The target was an AMP-binding enzyme C-terminal domain-containing protein from an Actinomycetes bacterium.

Target sequence: MDRESDMILSGGVNIYPREIEDALLLHPEIVEVAVVGRPSREWGEEVVAYVVTNSSRPVEQLVAEAIGDVAPYKRPRQTFLVESLPRNSTGKLLKRELRDQAAATGTTPEVSA

Starting minibinder: SPGEESLSEEEIERMFSLIREIRYALNEENEEEMERAAEELFRIVISSGLSVEEVVRILKERAEEYGIPVSQVNLAKELLEEELRRR

All structures and binding effects described here were computed, and none was measured.

## Variant 1: Leu75→Ile + Glu82→Asp

Both mutations lay in binder helix 4. The starting design could not be placed reliably on the target, so neither original residue had assignable contacts. The pair gave a predicted loss. Placement remained uncertain, leaving no structural explanation, and the starting sequence stayed as the working design.

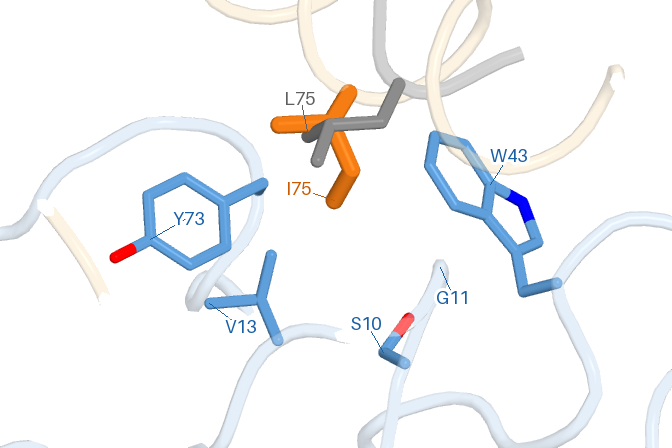
Binder Leu75→Ile near target Val13, Trp43 and Tyr73, with the old side chain gray, the new one orange and target residues blue. Throughout, dashed lines are the polar contacts of just the one model drawn; only those that persist from model to model count as bonds in the text.

## Variant 2: Ala38→Leu

Ala38, in binder helix 2, likewise had no assignable partners. With leucine there, predicted affinity rose sharply, and this became the working design. The binder now had a defined placement, although Leu38 made no consistent contact with the target. The larger side chain may have steadied the binder's own helices.

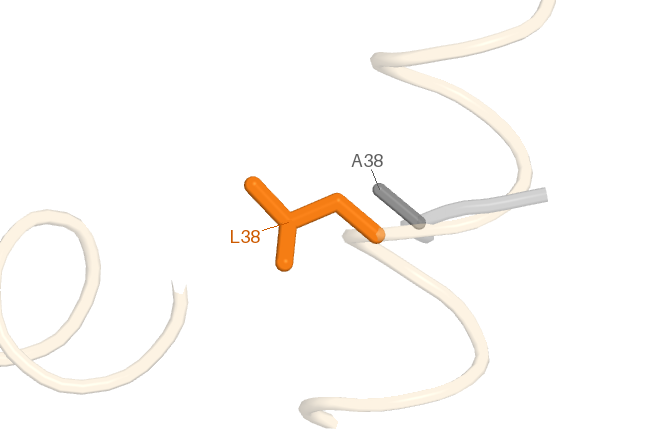
Binder Ala38→Leu, with no target residue close enough to show.

## Variant 3: Arg23→Tyr

Arg23, in binder helix 1, rested against target Gly12. Tyrosine was strongly disfavored by the calculation. The complex lost its defined arrangement, perhaps because a rigid ring fitted poorly against the loop backbone that the flexible arginine had accommodated.

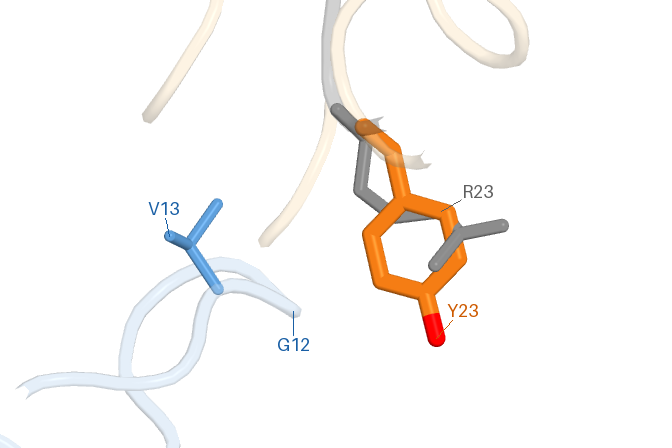
Binder Arg23→Tyr beside target Gly12 and Val13.

## Variant 4: Arg23→His

The same binder arginine, next to target Gly12, was replaced by the smaller ring of histidine. A large predicted loss followed. Again no reliable placement emerged, suggesting that aromatic rings of either size suited this spot poorly.

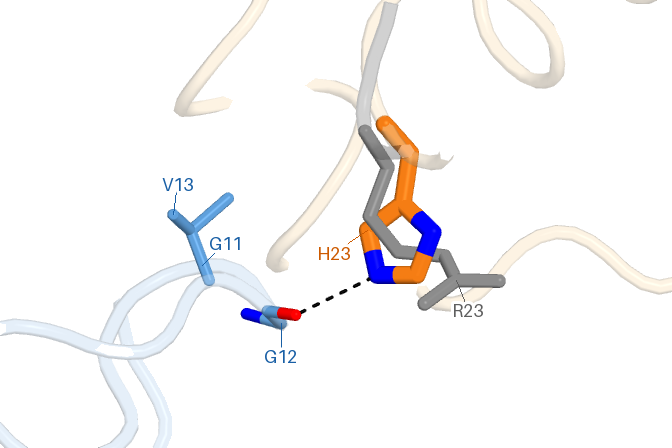
Binder Arg23→His beside target Gly11, Gly12 and Val13.

## Variant 5: Leu75→Trp

Leu75, in binder helix 4, touched target Gly11 and Tyr73. Predicted affinity fell steeply with tryptophan. No dependable contacts could be read, and the double ring was probably too bulky for the space between the target's loop and helix.

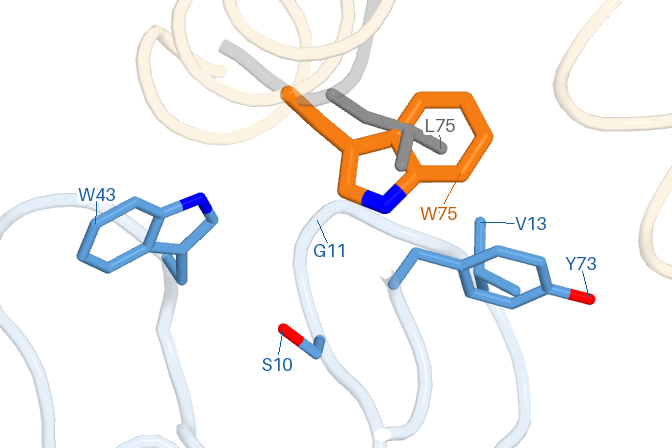
Binder Leu75→Trp among target Gly11, Val13, Trp43 and Tyr73.

## Variant 6: Leu26→Lys + Glu82→Lys

Leu26, in binder helix 1, lay against target Val13 and Tyr73, while Glu82, in helix 4, met target Pro72. The double lysine variant was far inferior by the score, and its placement became uncertain. Putting a charge into the hydrophobic contact at position 26 was a plausible cause, but the charge reversal at 82 could also have contributed.

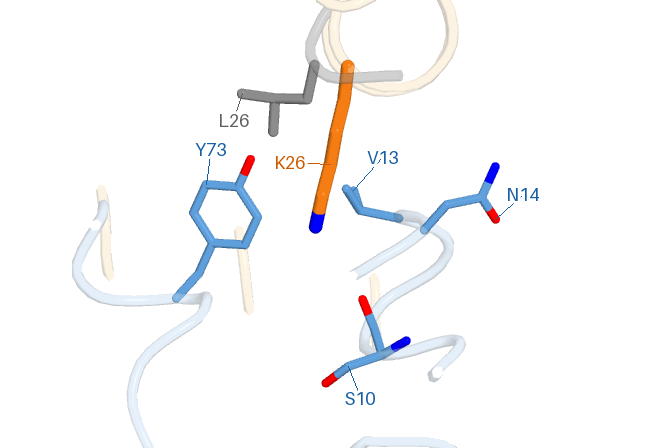
Binder Leu26→Lys, overlaid on the earlier design's pose, near target Val13, Asn14 and Tyr73.

## Variant 7: Leu75→Phe

Phenylalanine replaced the binder leucine that met target Gly11 and Tyr73. The result was a predicted loss. Phe75 kept both partners and also reached target Val13 and Trp43, so the contacts alone did not explain the outcome. A rigid ring may have fitted less comfortably than an aliphatic chain.

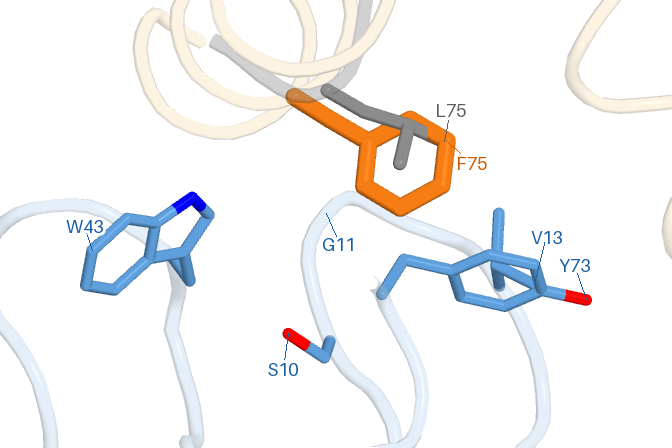
Binder Leu75→Phe among target Gly11, Val13, Trp43 and Tyr73.

## Variant 8: Gln72→Glu

Gln72, in binder helix 4, sat against target Gly12. Glutamate, similar in shape but negatively charged, brought a predicted gain and joined Leu38 in the working design. Its partner was still Gly12. The benefit may have been electrostatic, although no new contact accounted for it.

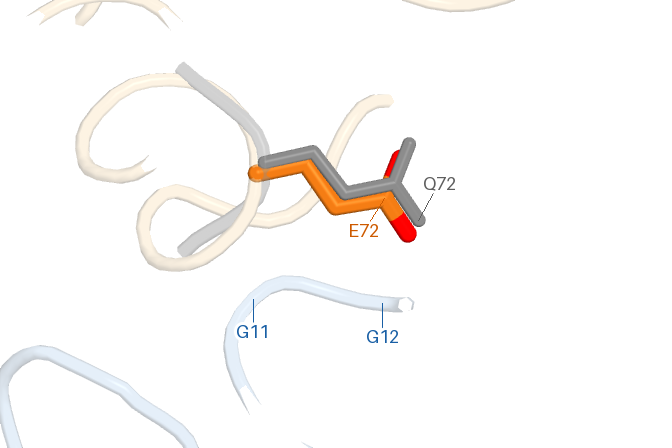
Binder Gln72→Glu beside target Gly11 and Gly12.

## Variant 9: Glu72→Asp

This mutation kept the charge of binder Glu72, next to target Gly12, while shortening the side chain by one carbon. Predicted affinity dropped sharply. The binder no longer settled into a reliable position, which suggested that reach mattered here as well as charge.

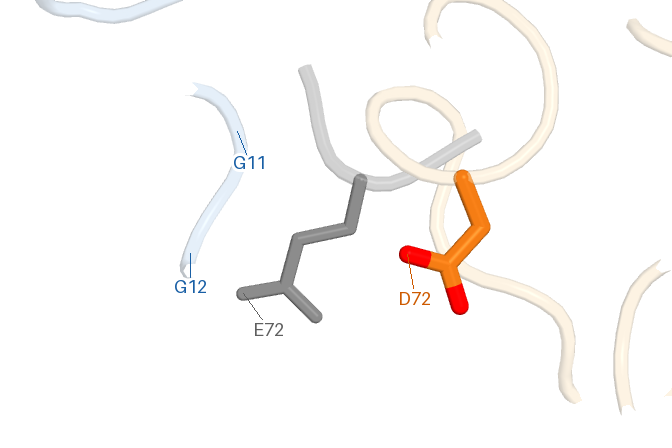
Binder Glu72→Asp beside target Gly11 and Gly12.

## Variant 10: Asn74→Asp

Asn74, in binder helix 4, hydrogen-bonded to the backbone of target Glu42 and touched target Trp43. The calculation strongly disfavored aspartate, and the interface became undefined. Aspartate lacks the amide's hydrogen-bond donor, so it probably gave up that bond while bringing a negative charge near Glu42.

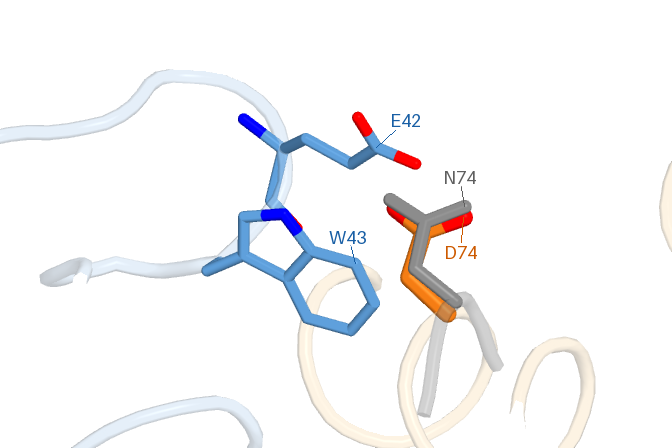
Binder Asn74→Asp near target Glu42 and Trp43.

## Variant 11: Glu72→Asn + Glu78→Gln

Binder Glu72 contacted target Gly12. Glu78, farther along helix 4, leaned on target Trp43 and formed a salt bridge with target Arg77. Exchanging both acids for amides produced a large predicted loss.

Asn72 hydrogen-bonded to the Gly12 backbone, while Gln78 touched target Trp43 and Tyr73 and held Arg77 through a hydrogen bond. The shorter side chain at 72 or the removal of either charge could have been responsible.

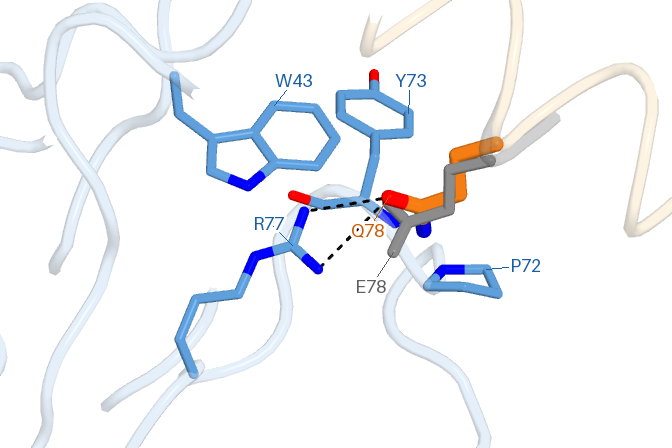
Binder Glu78→Gln near target Trp43, Pro72, Tyr73 and Arg77.

## Variant 12: Glu78→Phe

Binder Glu78, with its contact to target Trp43 and salt bridge to target Arg77, was changed to phenylalanine. Predicted affinity rose, and the mutation was carried forward. Phe78 nestled against target Trp43, Pro72 and Tyr73. Covering these largely nonpolar rings apparently outweighed the lost salt bridge.

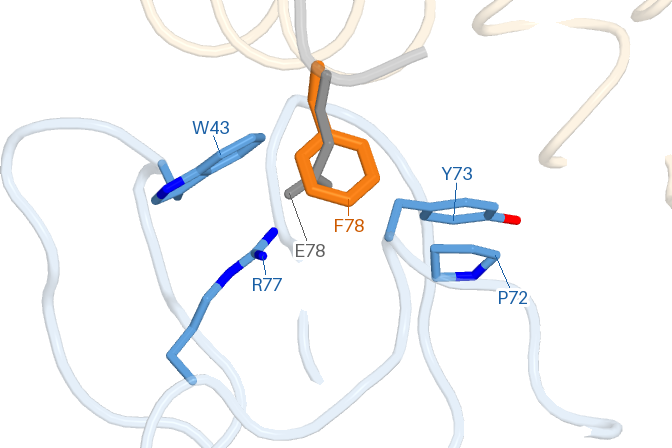
Binder Glu78→Phe near target Trp43, Pro72, Tyr73 and Arg77.

## Variant 13: Glu72→Asp

Binder Glu72, still against target Gly12, was shortened to aspartate, this time with Phe78 present. By the score, the variant was far inferior to the working design. The complex stayed defined, and Asp72 hydrogen-bonded to the Gly12 backbone, as Asn72 had. That bond seemingly did not make up for the shorter reach or lower helix propensity the two residues share.

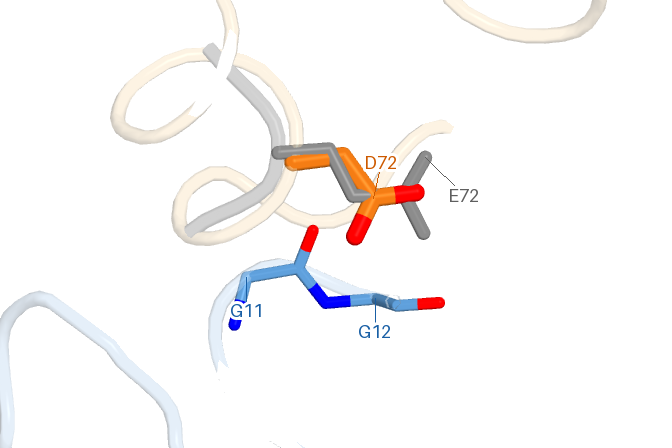
Binder Glu72→Asp with target Gly11 and Gly12.

## Variant 14: Phe78→Tyr

This mutation added a hydroxyl to the binder ring that met target Trp43, Pro72 and Tyr73. Predicted affinity fell. Tyr78 retained the two aromatic partners but lost Pro72, possibly because the ring shifted to accommodate its polar tip.

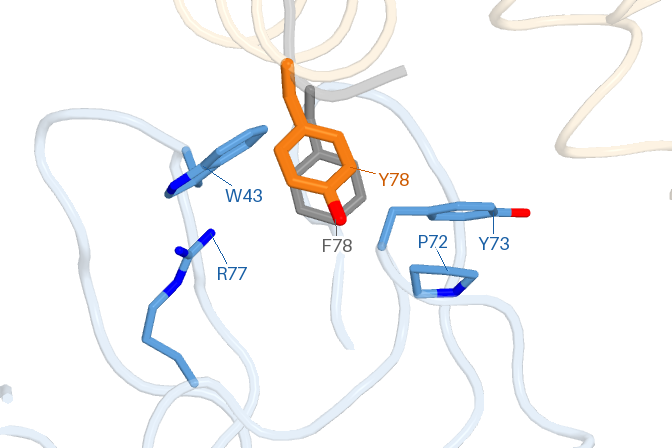
Binder Phe78→Tyr near target Trp43, Pro72, Tyr73 and Arg77.

## Variant 15: Arg23→Ile + Leu75→Met

Binder Arg23 touched target Gly12, and binder Leu75 by now contacted target Gly11, Val13, Trp43 and Tyr73. The pair of mutations was favored by the calculation, and both entered the working design.

Each new residue kept its predecessor's partners. Compact isoleucine may have sat more snugly on the loop, or flexible methionine may have adapted better to its nonpolar surroundings. Neither was tried alone, so the gain could not be assigned to one.

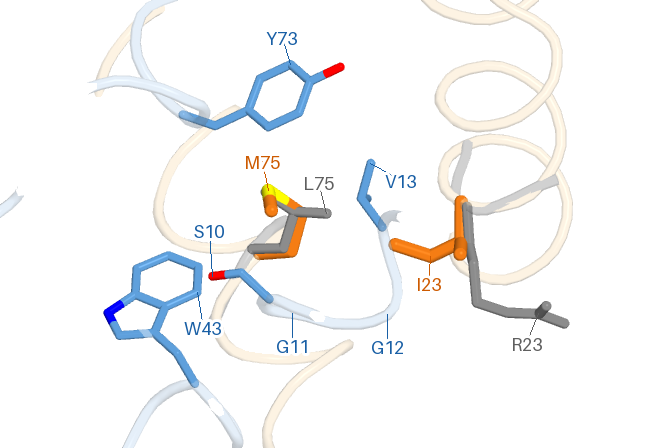
Binder Arg23→Ile + Leu75→Met with target Gly11, Gly12, Val13, Trp43 and Tyr73.

## Variant 16: Ile58→Ala

Ile58, in binder helix 3, had no persistent contact with the target. Trimming it to alanine left predicted affinity essentially unchanged, and the working design kept isoleucine. Ala58 also lacked a target partner, consistent with a position that contributed little to the interface.

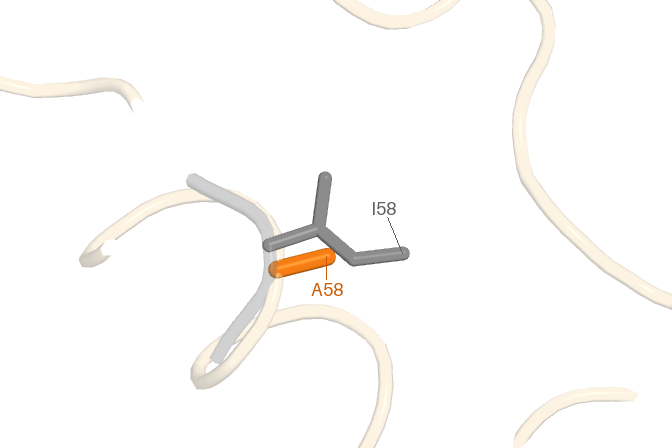
Binder Ile58→Ala, with no target residue close enough to show.

## Final design

The best design carried Arg23→Ile + Ala38→Leu + Gln72→Glu + Leu75→Met + Glu78→Phe. It was far superior to the start by the score, and its interface was predicted with confidence.

Final sequence: SPGEESLSEEEIERMFSLIREIIYALNEENEEEMERALEELFRIVISSGLSVEEVVRILKERAEEYGIPVSEVNMAKFLLEEELRRR

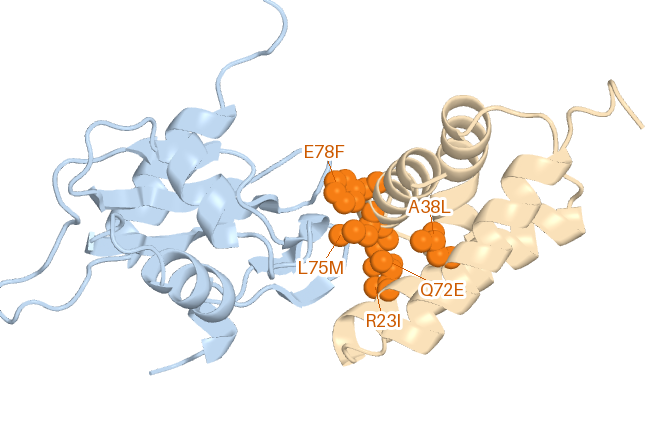
The final complex, with the target pale blue, the binder pale orange and side chains that differ from the start as orange spheres.

## What the predictions favored

Binder helices 1 and 4 carried the modelled interface. On helix 4, the predictions favored methionine or leucine at 75, against target Gly11, Val13, Trp43 and Tyr73, and phenylalanine at 78, against target Trp43, Pro72 and Tyr73. They preferred glutamate at binder position 72, beside target Gly12, and asparagine at 74, bonded to the backbone of target Glu42. Binder Ser71 and Glu82 flanked this stretch, touching target Trp43 and Pro72 respectively.

On helix 1, isoleucine or arginine at 23 suited target Gly12, and hydrophobic Leu26 covered target Val13 and Tyr73. Binder Asn27, never varied, hydrogen-bonded to target Gly12 and Asn14. Away from the interface, leucine at binder position 38 gave a large predicted gain.

The binder changes to avoid, by these predictions, were aromatic rings at 23 or 75, a shortened side chain at 72, aspartate at 74 and tyrosine at 78. Lysines at 26 and 82 were disfavored together, as was Leu75→Ile + Glu82→Asp. Overall, the target appeared to favor well-fitted nonpolar side chains over its hydrophobic patch, bordered by polar residues of suitable length and charge.